Edits to a minibinder directed at 3-keto-5-aminohexanoate cleavage enzyme

The target was a bacterial 3-keto-5-aminohexanoate cleavage enzyme.

Target sequence: MAEKILISVAPVSATNHDINPKKIAQDVIACAEAGAAMVHLHVRDKKGNLTSDLSVLKETVERIREQSDIVIQASTGGVSNLTIEERCAPLYYDKIEACSLNVGSTNLGDSVYCNPIPEVKYCVNEIIKTGKTPEIEVFEIGHTYIVQELRKEFPMKNPILFSVVLGHKGEAPATPEALAAMVNFIPKDTIWGITHANRRDFGIIAGALGLGAKTVRIGFEDSNYLDPMTQVDNNVALVEKTVRLLKAMDKEPMTPQEARKMLNI

Starting binder sequence: GDDFSDEDREAYRERRRKVMRNLRQMIRTLERVLADEDSGLDPDERVALEALLRAAERQLAVLEAEEEEDRRR

Here is the predicted structure of the unmutated complex.
């Protein structure tokens, strides 16, 4: 029986200044048909700015739901001037099933991604209160440690899911050594996946799959490169390539129902 | 200085061994996939996996040299 892997698509680039919910939804539906089981969406206005106004997100999700049962994950993160309360706004939208959780501060490109501990705890409490399933984004080894302390203080639902994020400027690099080191700090009673930011090829993703990653994140938020020489204009091509890589490694993509079962949604 | 305890030095060696085990697992997986000409691996993915394999081998060799040096002590 081939191992099942959750493909998560993050379809919207931070440089997109013309958010079109219909186009995004069509792209997501096609990604789901191609093998994606979860979509990662930020709360953005029509000009692409992070916001607490859910109207664009709601339209996008409603259009997705016309044709797909893909798991809907909303970001609680991003570098912005939003307060933690504003960042948590999507947790209160009933069609959101999962969310991201950021547990520590780090450089992110030329900015500081600020996640001070009181705000992390605020977000954890909101996630628990609203019943969403978090994916914990870890950019540095220290971020894995705070989760152990959070588990002592809060009734966090199992399984805990980590996303190991490599390759942003100023953070853990996308190298075999950094990947190997990060994985050592992921607790054995949890599951983890890989996000390769600024990806130009699929090498690190393959390495992570070889180390037991259960999820793979791809999509225009991270990279539009199909290979070092080819950029694509739709996320479906990236999902299709990820499925081919999985199959070449004797693995298969999860369905949304399989993803919900793994994530206890 | 060298105020590290024997316990601290052994903790470091254990972490190094864990990284080495992960690099070996990664290498074995990459070698298996690359050896299967019928796997369906895209040509660019083959190049990428070969590059990752070489990088993992280089890093493993550094750690193996450190481990060997410690054994001589």
């Amino acid at each position: 029986m081939a191992e099942k892997i959750l493909i998560s698509v993050a379809p919207v680039s931070a440089t997109n200044h013309d958010i079109n919910p219909k186009k995004i939804a069509q792209d997501v539906i096609a990604c789901a048909e191609a093998g994606a089981a979860m979509v990662h969406l930020h709360v953005r206005d029509k000009k692409g700015n992070l916001t607490s106004d859910l109207s664009v997100l709601k339209e996008t999700v409603e259009r997705i739901r016309e044709q797909s049962d893909i798991v809907i994950q909303a970001s609680t993160g991003g570098v912005s001037n939003l307060t933690i309360e504003e960042r948590c706004a999507p947790l209160y939208y009933d069609k959101i099933e999962a969310c991201s959780l950021n547990v520590g501060s780090t450089n992110l490109g030329d900015s500081v991604y600020c996640n001070p501990i009181p705000e992390v705890k605020y977000c954890v409490n909101e996630i628990i209160k609203t019943g969403k399933t978090p994916e914990i984004e870890v950019f540095e080894i220290g971020h894995t440690y705070i989760v152990q302390e959070l588990r002592k203080e809060f009734p966090m639902k199992n399984p805990i899911l980590f996303s190991v994020v490599l390759g942003h400027k100023g953070e853990a690099p996308a190298t075999p050594e950094a990947l190997a080191a990060m994985v050592n700090f992921i607790p054995k009673d949890t599951i983890w996946g890989i996000t390769h930011a600024n990806r130009r090829d699929f090498g690190i993703i393959a390495g992570a799959l070889g180390l037991g990653a259960k999820t793979v994140r791809i999509g225009f938020e991270d990279s539009n490169y199909l290979d070092p020489m080819t950029q694509v204009d739709n996320n479906v091509a990236l999902v299709e390539k990820t499925v081919r890589l999985l199959k070449a490694m004797d693995k298969e993509p999860m369905t949304p129902q399989e993803a919900r079962k793994m994530l206890n949604i | 200085g060298d105020d590290f305890s024997d316990e601290d030095r052994e903790a470091y060696r254990e972490r190094r061994r864990k990284v080495m085990r992960n690099l070996r697992q990664m290498i074995r997986t990459l070698e298996r996939v690359l050896a299967d000409e019928d796997s369906g691996l895209d040509p660019d993915e083959r190049v990428a996996l070969e590059a990752l394999l070489r990088a993992a081998e280089r890093q493993l060799a550094v750690l193996e040299a450190e481990e060997e040096e410690d054994r001589r002590r």

All structures and all changes in binding were computed, not measured.

1. Candidate N22T+Q59T showed a large loss of predicted affinity against the starting design, which remained the template. In the binder's first helix, Asn22 had hydrogen-bonded to the target's Asn184 and Ala180 backbone and touched its Leu211. In the second helix, Gln59 had rested against target Glu177. Threonine is short and branches near the backbone, so it may have suited either site poorly, but the candidate could not be placed reliably on the target.

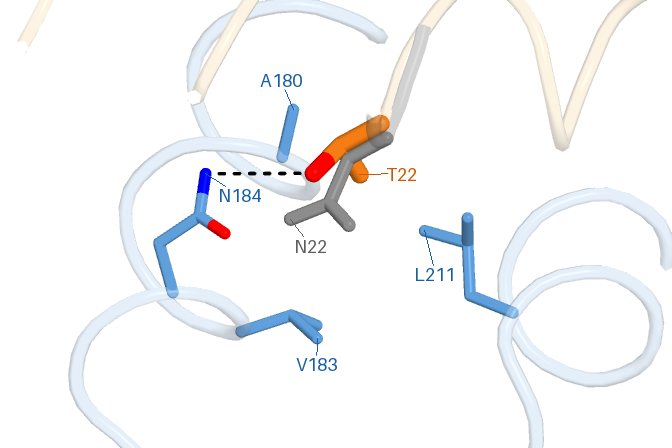
Edit N22T, with the old side chain in gray, the new one in orange, and target Ala180, Val183, Asn184 and Leu211 in blue. Throughout, dashed lines are the polar contacts of just the one model drawn; only those that persist from model to model count as bonds in the text.

2. For R15H+Q59D, predicted binding improved. Binder His15 settled against target Phe185, which the arginine had only grazed, although binder Asn22 lost contact with target Leu211. Binder Asp59 gained a hydrogen bond to the backbone of target Glu177. Backbone amides near the start of a helix are good partners for aspartate, which may have outweighed the nearby like charge. Neither edit was tested alone, and both entered the template.

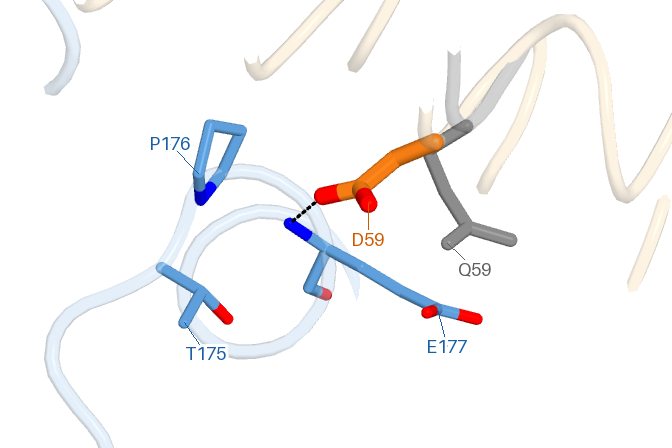
Edit Q59D beside target Thr175, Pro176 and Glu177.

3. Upon K18A+Q25R, the complex was predicted to form about as readily. Binder Ala18 gave up most of the lysine's contact with target Asn184. Binder Arg25 kept the glutamine's hydrogen bond to the backbone of target Gly210 and added one to that of Leu211. These effects may have been small or may have cancelled, and the template was retained.

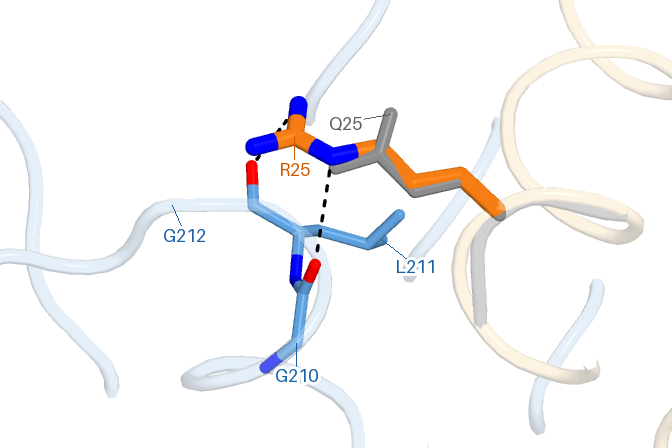
Edit Q25R with target Gly210, Leu211 and Gly212.

4. Candidate L30I+D44R+E45F+A48R was classified as neutral for predicted affinity. Binder Arg44 replaced a like-charge approach to target Asp227 with a salt bridge, and binder Arg48 paired with target Asp201. The binder's Ile30 and Phe45 gained contact with the target's Ala206 and Phe202, respectively. However, the salt bridges from binder positions 42 and 44 to the target's Lys241 and Arg244 patch disappeared, plausibly offsetting the gains. The edits were not kept.

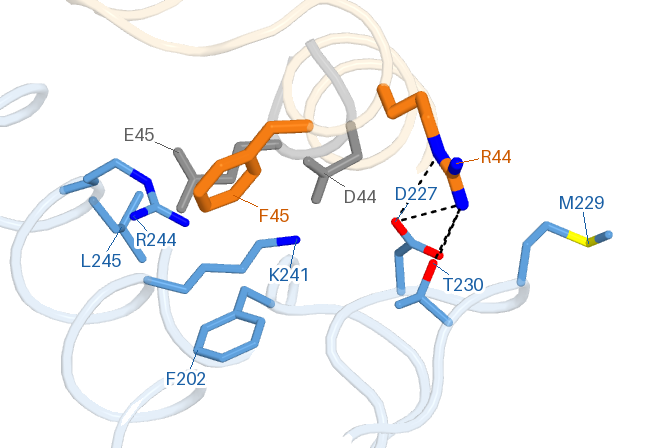
Edits D44R+E45F among target Phe202, Asp227, Thr230, Lys241, Arg244 and Leu245.

5. Candidate H15L+V19F+Q25T+M26W gave a steep drop in predicted affinity and was discarded. In the template, binder Met26 lay among target Pro176, Leu179, Gly207 and Leu211, and binder Val19 met target Ala181. Large aromatic rings may not have fitted there, and threonine may have fallen short of the backbone that binder Gln25 reached. No dependable model of the complex was available to distinguish these possibilities.

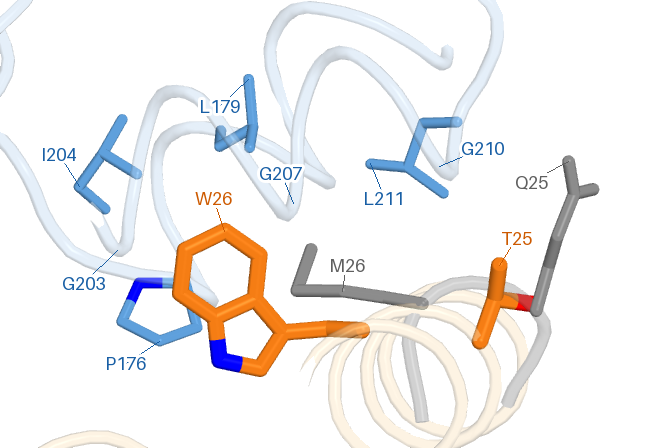
Edits Q25T+M26W with target Pro176, Leu179, Gly207, Gly210 and Leu211.

6. With Q25Y+D59V, predicted binding worsened greatly, and the template stood. Both replaced binder residues had hydrogen-bonded to the target backbone, at Gly210 and Glu177 respectively. A valine side chain cannot form such a bond, and tyrosine is bulkier and stiffer than glutamine. Either could have mattered, but the candidate's position on the target was too uncertain to tell.

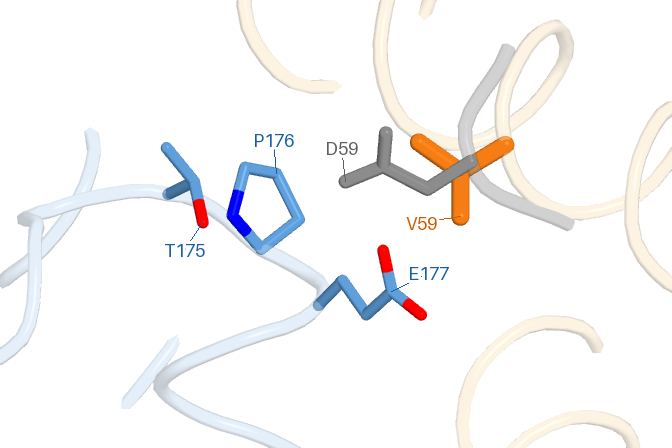
Edit D59V, laid onto the template's pose, with target Thr175, Pro176 and Glu177.

7. Upon S39K+E45I+A48V+L52A, the complex was predicted to form more readily. Lys39, in the binder's loop, added a salt bridge to target Asp250. Binder Ile45 lay against target Lys241, Arg244 and Leu245, while neighbouring binder Asp44 gained a bridge to Arg244 and left the like-charged target Asp227. Binder Val48 met target Phe202 instead of Asp201, and binder Ala52 kept only the leucine's contact with target Gly203. Nonpolar side chains at 45 and 48 plausibly suited the leucine and phenylalanine opposite, though no edit was isolated. All four entered the template.

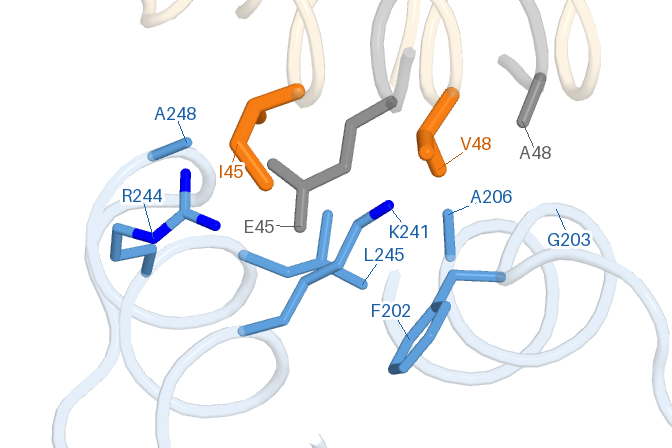
Edits E45I+A48V with target Phe202, Gly203, Lys241, Arg244 and Leu245.

8. Candidate N22Y+L30Y+L49I+A52T was classified as strongly reducing predicted affinity. Binder Tyr22 still touched target Ala180 and Asn184 but lacked the asparagine's hydrogen bonds, and binder Ile49 largely lost the leucine's contacts with target Leu245 and Met249. New hydrogen bonds from binder Tyr30 and Thr52 to the target backbone did not compensate. Added bulk opposite the target's Gly203 and Gly207 may have hindered a close approach of the helices. The template was unchanged.

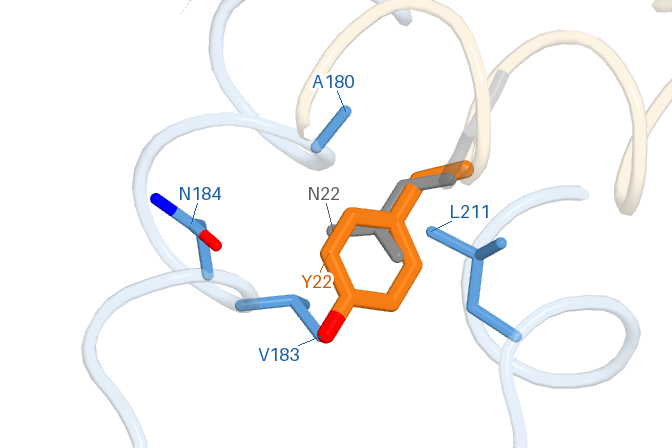
Edit N22Y with target Ala180, Val183, Asn184 and Leu211.

9. Candidate H15L+K18A+V19T+Q25R roughly matched the template in predicted affinity and was not adopted. Binder Leu15 engaged target Phe185, which His15 only brushed in this template, and binder Thr19 added a hydrogen bond to target Asn184. Binder Arg25 bonded to the backbone of target Leu211 in place of Gly210. Meanwhile, binder Met26 lost touch with target Leu179 and Ala180, perhaps cancelling any benefit.

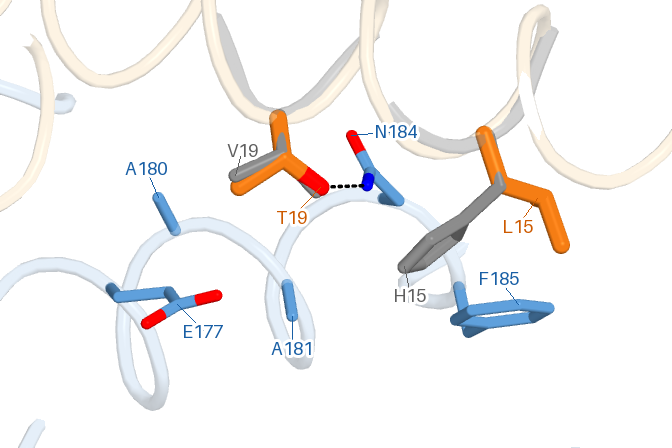
Edits H15L+V19T with target Ala180, Ala181, Asn184 and Phe185.

10. For H15F+K39S, predicted binding held, and the template was kept. Binder Phe15 rested on target Ala181 and Phe185, but binder Asn22 lost its hydrogen bond to target Asn184. Binder Ser39 made no lasting contact, so the salt bridge to target Asp250 appeared dispensable in this combination.

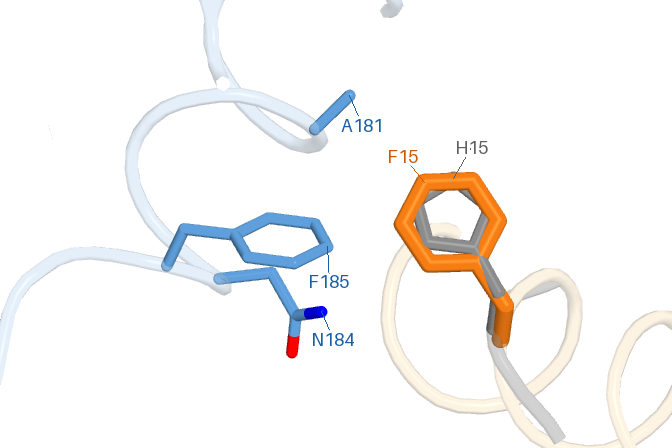
Edit H15F beside target Ala181, Asn184 and Phe185.

11. Upon D8Q+V19T+T29V+K39R, the complex was expected to form about as readily. Binder position 8 stayed out of contact, and Thr19 again bonded to target Asn184. Binder Val29 still touched target Gly210 without the threonine's hydrogen bond. Binder Arg39 preserved the bridge to target Asp250 and bonded to the backbone of target Ala248. This exchange of polar contacts brought no evident advantage, and none of it was carried forward.

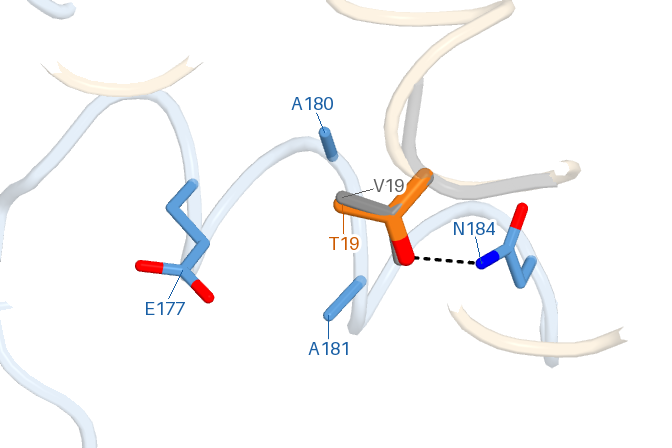
Edit V19T with target Glu177, Ala180, Ala181 and Asn184.

12. Candidate L30Y+L49I+A55L+D59N was classified as reducing predicted affinity and was set aside. Binder Leu55 stayed on target Pro176, and binder Asn59 kept the backbone bond to target Glu177. As in candidate 8, binder Tyr30 lay against target Ala206 and Gly207, while binder Ile49 only skimmed the surface. Binder Asp36 also approached the like-charged target Asp250. The recurring L30Y+L49I pair was a plausible cause, but it was never tested alone.

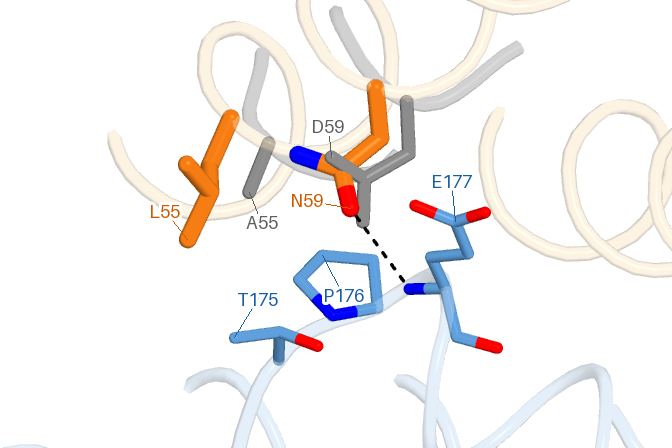
Edits A55L+D59N with target Thr175, Pro176 and Glu177.

13. Candidate T29V+K39S showed about the same predicted affinity as the template, which was retained. The hydrogen bond from binder Thr29 to target Gly210 and the bridge from binder Lys39 to target Asp250 were both lost without replacement. Neither therefore seemed important, suggesting that the gain in candidate 7 owed more to its second-helix edits.

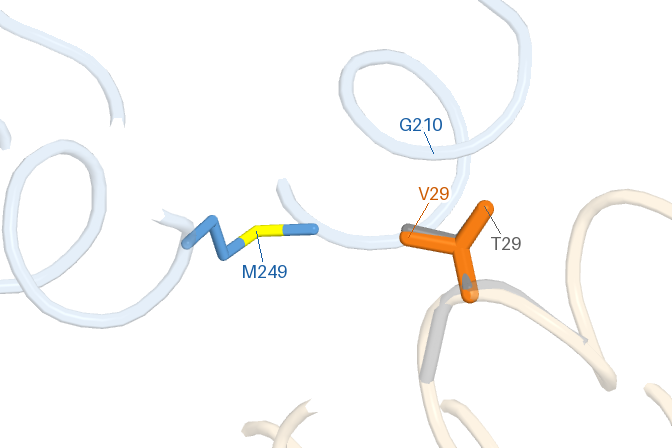
Edit T29V with target Gly210 and Met249.

14. With D42E+L49A, predicted binding was essentially unchanged, and the template stayed. Binder Glu42 maintained the aspartate's salt bridge to target Arg244 and lay along its side chain, whereas binder Ala49 no longer reached target Leu245 or Met249. Lost contact at position 49 was thus unlikely to explain candidates 8 and 12 by itself, leaving tyrosine at 30 or the branching of isoleucine as suspects.

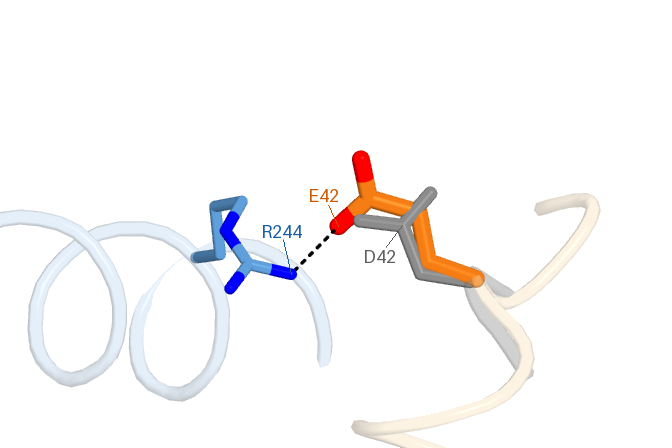
Edit D42E beside target Arg244.

15. Upon V19T+Q25R+K39R+E57Q, the modelled complex formed about as readily. The binder's Thr19, Arg25 and Arg39 repeated their earlier polar contacts, and position 57 remained off the interface. Binder Met26 lost contact with target Leu179, Ala180 and Leu211, so added hydrogen bonds may again have been offset by poorer nonpolar packing. The edits were not retained.

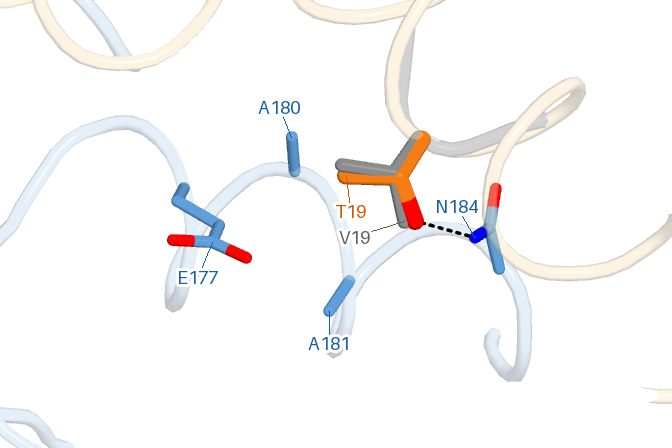
Edit V19T near target Glu177, Ala180, Ala181 and Asn184.

16. Candidate V19T+V33F+D44W+I45Y was classified as sharply reducing predicted affinity. Binder Trp44 forfeited the salt bridges to target Lys241 and Arg244, and binder Tyr45 met target Ala248 instead of the isoleucine's partners. Binder Phe33 extended from target Met249 to Asp250, while the binder's Gln25 and Met26 both lost contacts. Since V19T had been tolerated elsewhere, the aromatic edits were the likelier cause, and the template was kept.

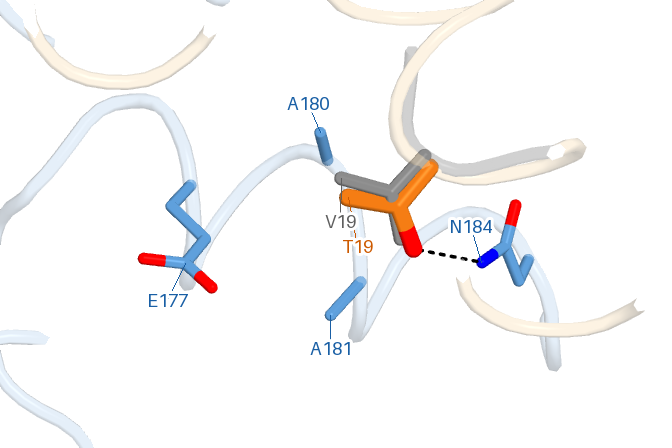
Edit V19T alongside target Glu177, Ala180, Ala181 and Asn184.

The best design was candidate 7, which carried R15H+S39K+E45I+A48V+L52A+Q59D relative to the start. It was predicted to bind better than the starting design, with a confidently modelled interface.

Final binder sequence: GDDFSDEDREAYREHRRKVMRNLRQMIRTLERVLADEDKGLDPDIRVVLEAALRAAERDLAVLEAEEEEDRRR

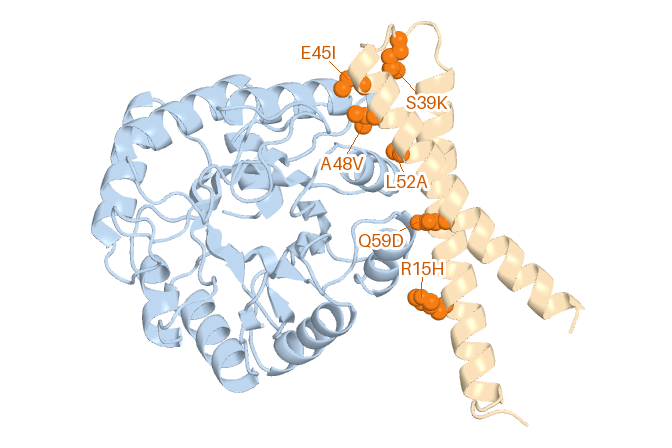
The final complex, with the target in pale blue, the binder in pale orange and side chains that differ from the start as orange spheres.

The predictions favored a binder that covered the target's nonpolar helical surface with modestly sized side chains and hydrogen-bonded to its exposed backbone. On the binder's first helix, this meant Leu23 and Met26 over the target's Pro176 and Ala180, Asn22 bonding to its Ala180 and Asn184, and a long polar residue, glutamine or arginine, at 25. On the second helix, the favored combination was nonpolar Ile45 and Val48 facing target Leu245 and Phe202, a small Ala52 opposite target Gly203, and Asp59 at the backbone of target Glu177. Acidic binder residues at 42 and 44 complemented the target's Lys241 and Arg244.

Binder positions 15, 18, 29 and 39 tolerated change, and extra polar contacts often brought no predicted gain. The predictions disfavored combinations that replaced Asn22, put threonine or tyrosine at 25, put threonine or valine at 59, or placed aromatic rings at 19, 26, 30, 33 or 44. Because every candidate carried several edits, each of these preferences remained an inference.